User: The surface of interest is a patch of helices and neighbouring loops on YDL144C, an uncharacterized protein from Saccharomyces cerevisiae. What does a nanobody need in order to cover it?

Target sequence: MSRILVIGAGGVGVITALSLWLKKESDVSLVVRSDYDRVLKHGYTIESCDYGRLEGWRPHHIYSSVEDAASAADNQGYNYIVVTTKNIIDGPVNSRVSNIIRPVLEKNKELHGPQLTTHILLVQNGIDIEKEIWAEFPREQYRYTVLSGIQLIGSTKIGSGHISQVGQDHLSCGAFDPQDAAAIQAANDFVRMYSNEGQNFVEFDPRVRYSRWKKLLYNAAINTSTALVGLDVPRCLEFGVNKKSTEIEVFHPAMREIIAIAASEGIIIEEEFITMFTEITRKKVFKPSMCVDCEKGQLMELEVILGNPIRIAKRNGVATPTLSILYNLLVLVQAKLKERKGLLKFDEKTATLVDE

Starting nanobody: QLQLVESGGGLVQAGGSLRLSCTASGSTYAMGWFRQGPGKEREFVAAISGSGGSTYYADSVKGRFTISRDNAKNTLYLQMNSLKSEDTAVYYCAAPDYYEGWSFDYWGKGTRVTVSS

Predicted structure:
Amino acid sequence: MSRILVIGAGGVGVITALSLWLKKESDVSLVVRSDYDRVLKHGYTIESCDYGRLEGWRPHHIYSSVEDAASAADNQGYNYIVVTTKNIIDGPVNSRVSNIIRPVLEKNKELHGPQLTTHILLVQNGIDIEKEIWAEFPREQYRYTVLSGIQLIGSTKIGSGHISQVGQDHLSCGAFDPQDAAAIQAANDFVRMYSNEGQNFVEFDPRVRYSRWKKLLYNAAINTSTALVGLDVPRCLEFGVNKKSTEIEVFHPAMREIIAIAASEGIIIEEEFITMFTEITRKKVFKPSMCVDCEKGQLMELEVILGNPIRIAKRNGVATPTLSILYNLLVLVQAKLKERKGLLKFDEKTATLVDE
Amino acid sequence: QLQLVESGGGLVQAGGSLRLSCTASGSTYAMGWFRQGPGKEREFVAAISGSGGSTYYADSVKGRFTISRDNAKNTLYLQMNSLKSEDTAVYYCAAPDYYEGWSFDYWGKGTRVTVSS
Repeated sequence: MSRILVIGAGGVGVITALSLWLKKESDVSLVVRSDYDRVLKHGYTIESCDYGRLEGWRPHHIYSSVEDAASAADNQGYNYIVVTTKNIIDGPVNSRVSNIIRPVLEKNKELHGPQLTTHILLVQNGIDIEKEIWAEFPREQYRYTVLSGIQLIGSTKIGSGHISQVGQDHLSCGAFDPQDAAAIQAANDFVRMYSNEGQNFVEFDPRVRYSRWKKLLYNAAINTSTALVGLDVPRCLEFGVNKKSTEIEVFHPAMREIIAIAASEGIIIEEEFITMFTEITRKKVFKPSMCVDCEKGQLMELEVILGNPIRIAKRNGVATPTLSILYNLLVLVQAKLKERKGLLKFDEKTATLVDE
Repeated sequence: QLQLVESGGGLVQAGGSLRLSCTASGSTYAMGWFRQGPGKEREFVAAISGSGGSTYYADSVKGRFTISRDNAKNTLYLQMNSLKSEDTAVYYCAAPDYYEGWSFDYWGKGTRVTVSS
């Protein structure tokens, strides 16, 4: 029986824990921060298009922090760490994924040494998100694999302890290193553990890098543009000059730049996807996730969606005029959000940033 | 949950024609056709916008295939003319999840097309 720790209790994390719990093949733990006392006392209320309505639901274990999950007296080590938090690498140091998971990796090593391989599943947006893990946890000192989860789900926390899922759960899970047999096995095992008799759609992803670069067409062009201006996709398209300039001068050029960067990394994405991604949400009046995060005053996944591809482009000699403008303007939006949160201070007397 | 049901597949001689249909259980936006030949990866065939005003085709089928839709009937069509043996495949109808909107998330079970020489 696999022991699974889910980190992040937003709409995605709670539904992930529920799907694993319903399968009855796993011991499911969930880290619940702000809602901990409410969920401990009353459980979750969940309204799911896939799994039905549940009242008073809890996974097998809940914790108020990752540190508490790792130090629990009955902790026998976690086989899987599932990270569903936003990946804000330019945020506070304790928000880095490596710092978030370190207490669990250290505890697994303390309890089992080399006999437990820890499977780290990153259910997060962007590219190169696995590289921090590889850099921070040398393979001679730690036994782990890194897995990719691309989850397409319409699930939202609509109140304390209250989750509404209106979009079907679709998860693609694979190994970041396609030559790591243990990672491939762990990804296939997770697909089996997550699958619920056709109530959801979950599949093994044999081409993780391709899948993440393809998804980046939408994230790097549309999520970023909508976040910058605070508009849904239909408004971005209709408000453009002659109802055309947004797609012709912003979305398409940004997507072409992503395709060129991916090609410089050996990943070929068909140009038909530019049109497909532009059209998918043309008539759908809602805001993509980065736009929603920005409106809620939350930091954006800016570096993993724009910063990382731009850094790859610079190393490979690929021009990114559209992505660079979007990135640099969003850096200012991110700084404004950081200032509101007290993570950045500007001294108005000197017109300079204050050192932390 | 959106359901997609394809029909119209069958056996046809090279140079012949077939028309595929896909009925959706509810409203959709963009829709597409994909196919998977024996021992091959699934490949894109054609896509159409929600309104039907824009159409897109893989190079291998341009000029031979026509995608269309009837939104009153929630039905997607693929007219396949001048069929070649290379067109032998299982053809899948696909639609995005309208809440996330950027990938094809709903798939039919497929309809088999066999083109004999």

Reply: Each trial can be compared with the parent, meaning the best design so far. All structures and binding changes here are computed predictions, unconfirmed by measurement.

User: The starting nanobody has no reliable pose, so its residues have no known partners. Does A30T make it a better or a worse binder?

Reply: Neither; it is predicted to be just as poor. The nanobody still has no dependable placement, and the parent stays.

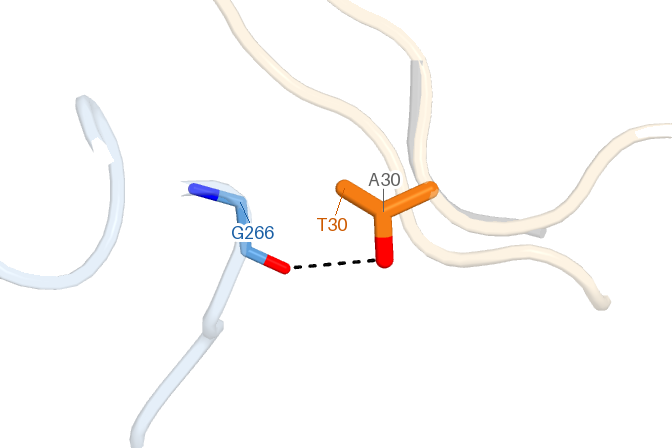
A30T near target G266, with the old binder laid onto the new pose, the old side chain gray, the new one orange and target residues blue. Only one of the repeated predictions is pictured each time, with dashes for its possible hydrogen bonds; some don't hold up in repeat predictions, and the text doesn't count them.

User: Rank A47S+G50Y+A95R against that unplaced parent: which binds more strongly?

Reply: Neither; they look equally poor in the prediction. No trustworthy contacts emerge, and the mutations are dropped.

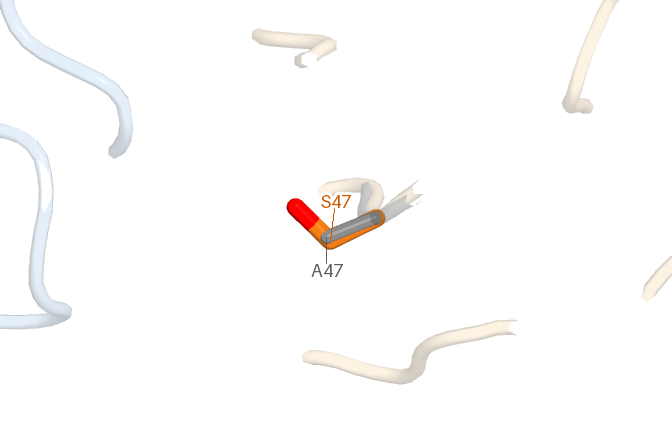
A47S, with the old binder overlaid on the new pose and no target residue near enough to draw.

User: How would A47S+G50E+Y99W, again at positions without known partners, change engagement with the target?

Reply: Predicted engagement stays equally poor. Adding an acid and a larger aromatic ring in this combination leaves the pose unresolved, so the parent stands.

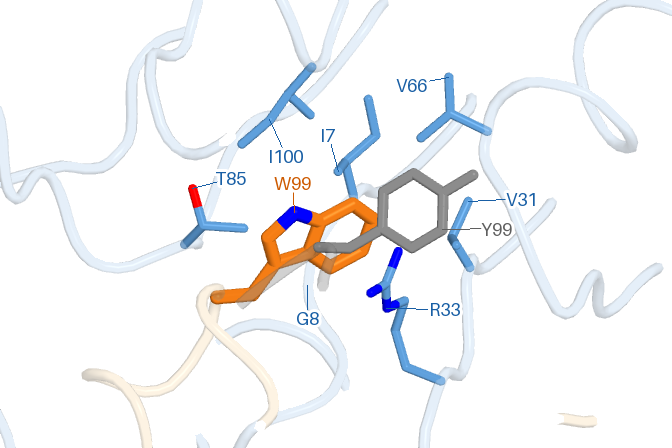
Y99W with target I7, G8, V31, R33, V66, T85 and I100, the old binder overlaid on the new pose.

User: At those same positions, is A47S+G50Y+Y99D a poorer binder than the parent?

Reply: No, it is modelled as an equivalent one, just as uncertain in its placement. Nothing is carried forward.

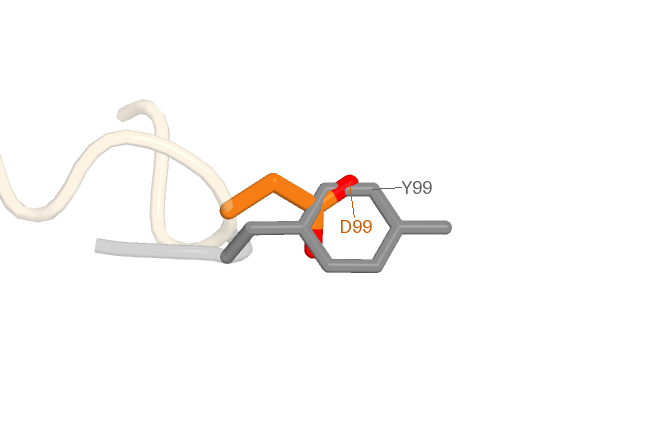
Y99D, with the old binder overlaid on the new pose and no target residue within drawing range.

User: Binder S54 and P96 have no assignable contacts either. If we make S54K+P96R, do we lose affinity?

Reply: No, predicted affinity rises greatly, and a clear pose appears. Binder K54 forms a salt bridge with target E270 and lies against target I268, despite the nearby positive charge of target R207. Binder R96 hydrogen-bonds to the backbone of target G266.

These long, basic side chains plausibly anchor the nanobody along one target loop, and removing proline may also free the binder's backbone. This trial cannot divide the credit. Both mutations enter the parent.

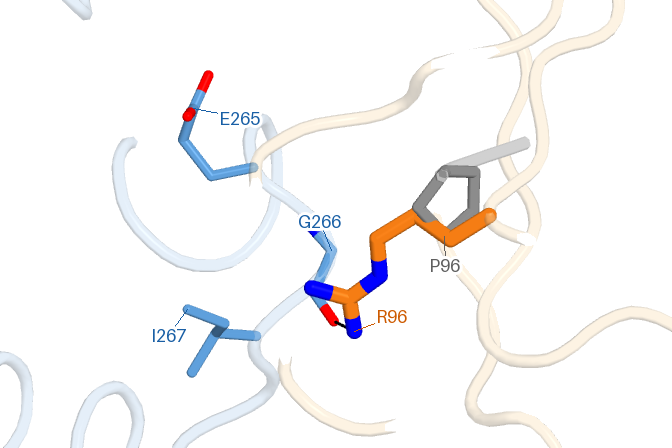
P96R with target E265, G266 and I267, the old binder overlaid on the new pose.

User: Binder K54 and R96 now make those contacts, while A47 grazes target A263 and I268. Does A47S+K54R+R96P hold on more tightly?

Reply: Seemingly not; its predicted grip loosens sharply, and the defined pose disappears. Arginine preserves the charge at binder position 54, so losing the R96 hydrogen bond is a reasonable suspect, though it is not isolated. The parent stays.

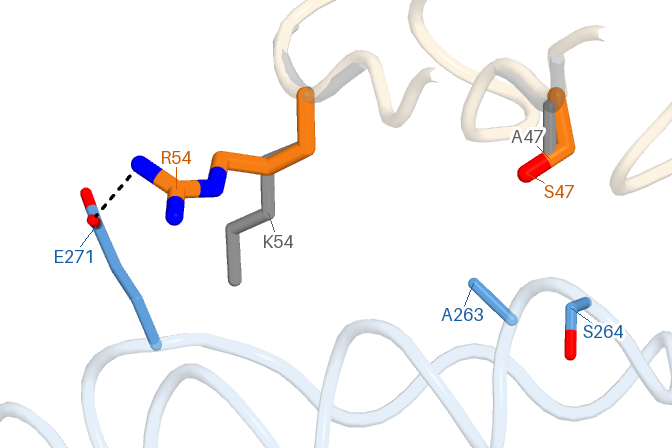
K54R and A47S with target A263, S264 and E271, the old binder overlaid on the new pose.

User: A47V+R96P leaves binder K54 alone but replaces the same lightly touching alanine and hydrogen-bonding arginine. Is that a better or a worse binder?

Reply: A far worse one in the prediction, without a reliable pose, so it is set aside. K54 apparently cannot hold this variant in place. Proline has no way to donate the hydrogen bond to target G266, which may explain the loss.

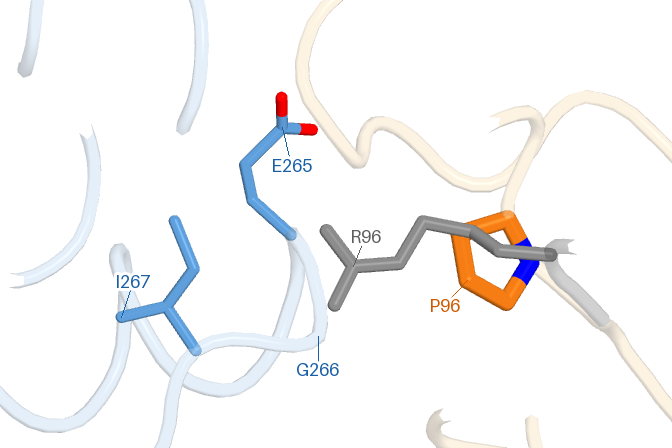
R96P beside target E265, G266 and I267.

User: Rank A47S+G50Y+R96P against the parent. Besides binder A47 and R96, it changes G50, which has no persistent target contact.

Reply: The parent is predicted to bind far more strongly and is kept. The variant cannot be placed with confidence. Every variant restoring P96 loses the pose, which points to that position, although other mutations accompany it each time.

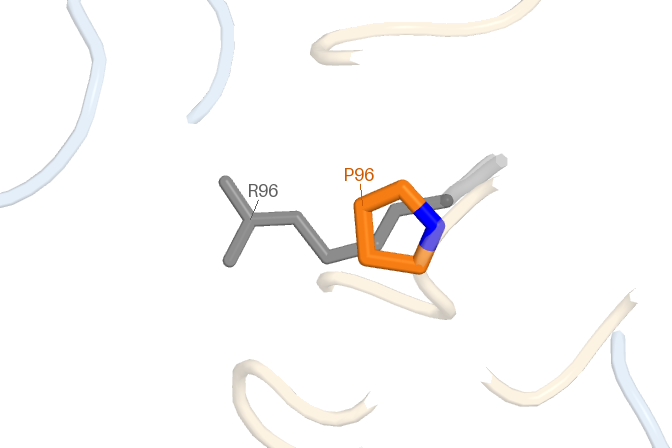
R96P, with the old binder overlaid on the new pose and no target residue close enough to show.

User: Binder A30 rests on target G266, and binder K54 meets target I268 and E270. How would A30T+K54T change engagement?

Reply: It greatly weakens predicted engagement, and the pose is lost even with binder R96 present. Threonine at 54 cannot form the salt bridge, while its branched side chain at 30 might crowd the target loop. Either could be responsible, and neither is kept.

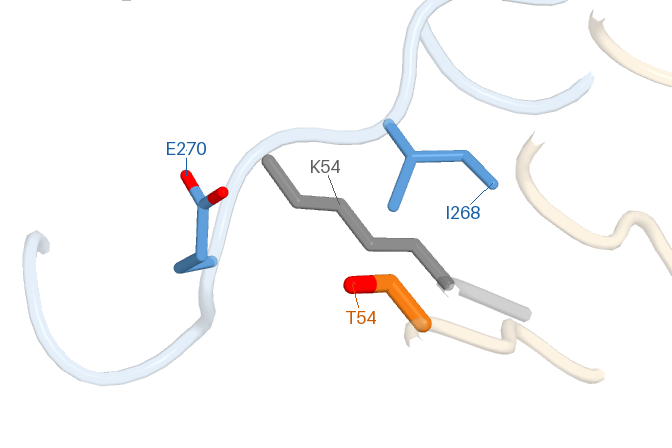
K54T beside target I268 and E270.

User: Binder A47 only brushes target A263 and I268, and binder A58 and D97 make no lasting target contact. Is A47V+A58V+D97G a poorer binder than the parent?

Reply: No, it is predicted to be a better binder. Its V47 now packs against target A263 and I268, and its W102 gains a backbone hydrogen bond to target R209. V58 and G97 still have no steady partner on the target.

Valine probably fills the nonpolar patch more fully than alanine, while glycine may let the binder's long loop adjust. Their contributions cannot be separated, and all three mutations join the parent.

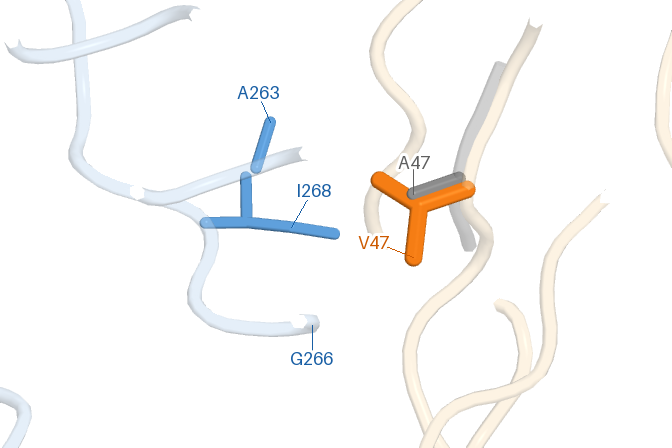
A47V beside target A263, G266 and I268.

User: Binder W102 lies against target W134 and makes that backbone bond to R209. If we make W102R, do we lose affinity?

Reply: No, we gain predicted affinity. Yet binder R102 only skims target R209 and E265, so the contacts do not explain the improvement. As the sole mutation, W102R does get the credit, and it is carried forward.

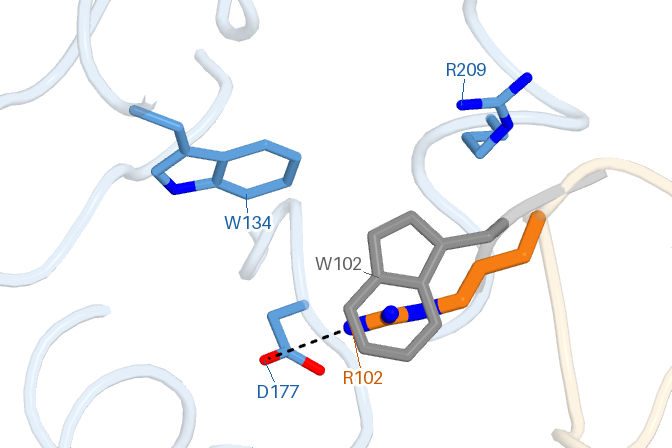
W102R with target W134, D177 and R209.

User: Binder Y98 rests against target Q179, and R102 has just those glancing contacts. Does Y98S+R102W hold on more tightly?

Reply: Seemingly not; its modelled grip loosens. Binder W102 recovers its packing with target W134 and its backbone bond to R209, while binder S98 scarcely reaches target Q179. Undoing the previous gain could account for the decline, so the cost of the smaller side chain at 98 is uncertain. The parent stays.

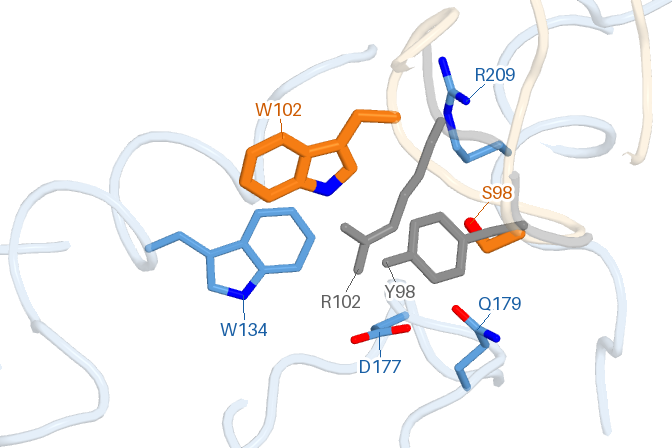
R102W and Y98S with target W134, D177, Q179 and R209.

User: Binder T55 grazes target I268, Y56 covers target I259, A260 and A263, and G101 makes a backbone hydrogen bond to target R209. Does T55L+Y56V+G101W give a better or a worse binder?

Reply: A much worse one by prediction, with no dependable pose. Valine offers the target helix less surface than tyrosine, and tryptophan may not fit the space or backbone shape available to glycine. Leucine could contribute too. None is kept.

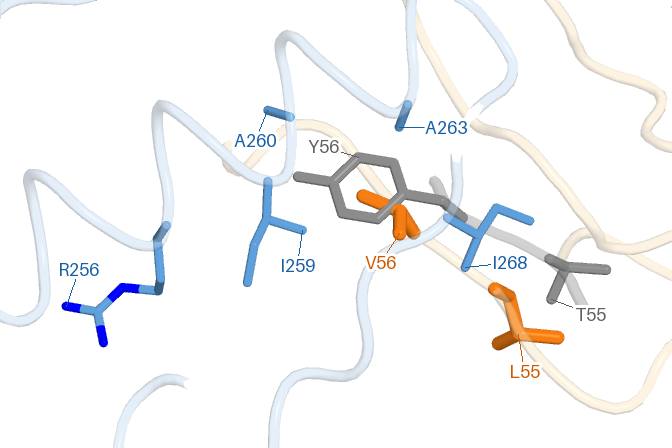
Y56V and T55L with target R256, I259, A260, A263 and I268.

User: Rank Y56V+Y98T against the parent, whose tyrosines lie on that helix and on target Q179, respectively. Which binds more strongly?

Reply: The parent is expected to, and it stays. Binder V56 retains target I259 and A263 but loses A260, while binder T98 still meets target Q179. Elsewhere, binder F34 gains packing with target S264, K54 with target E270, and R102 gains a backbone hydrogen bond to target R209. Binder A30 loses target G266.

Reduced aromatic coverage may outweigh those additions. Since the pose survives here, Y56V alone probably does not explain its collapse in the previous trial.

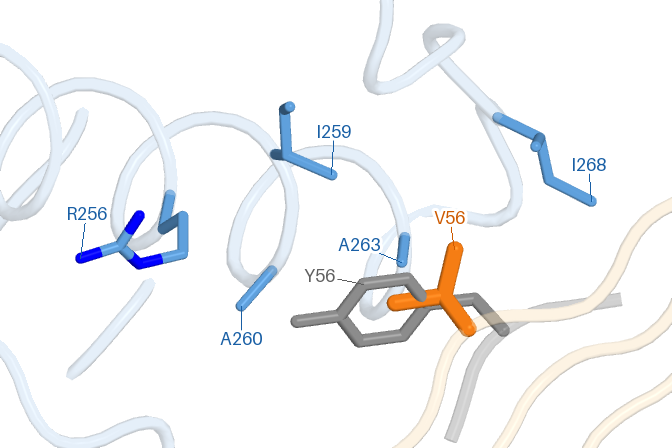
Y56V with target R256, I259, A260, A263 and I268.

User: Which design is best overall?

Reply: The one carrying A47V+S54K+A58V+P96R+D97G+W102R. It is predicted to bind far better than the start, with a confidently modelled interface.

Final sequence: QLQLVESGGGLVQAGGSLRLSCTASGSTYAMGWFRQGPGKEREFVAVISGSGGKTYYVDSVKGRFTISRDNAKNTLYLQMNSLKSEDTAVYYCAARGYYEGRSFDYWGKGTRVTVSS

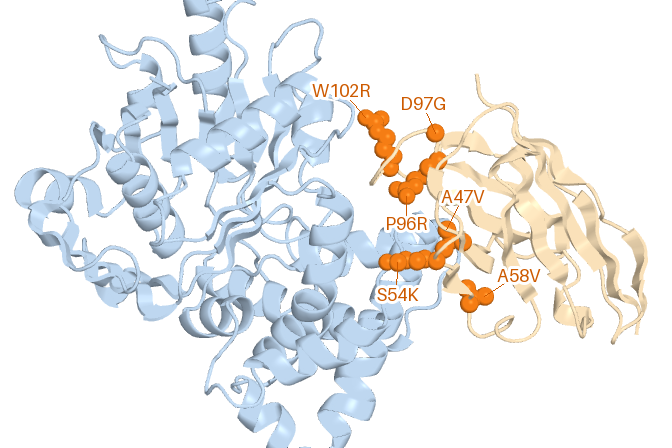
The whole final complex, with the target pale blue, the binder pale orange and side chains that differ from the start as orange spheres.

User: What does this target want from a binder?

Reply: The predictions favor long, basic side chains along the target loop from G266 to E270: binder R96 to bond with the G266 backbone, and binder K54 to pair with E270. Beside them, they favor nonpolar coverage, with binder V47 on target A263 and I268 and aromatic binder Y56 across target I259, A260 and A263. Support for these comes from contacts and combined mutations. Only the preference for arginine over tryptophan at binder position 102 is shown in isolation.

On the neighbouring loops, binder Y98 meets target Q179, binder E100 forms a salt bridge with target R207, and binder G101 makes a backbone bond to nearby target R209. Binder F34, F44 and F104 add aromatic packing around target A263 to G266, N316 and V318, although no trial tests them or E100.

The predictions argue against proline at binder position 96, and against combinations that remove the charge at 54, shrink the tyrosines at 56 and 98, or put bulk at 101.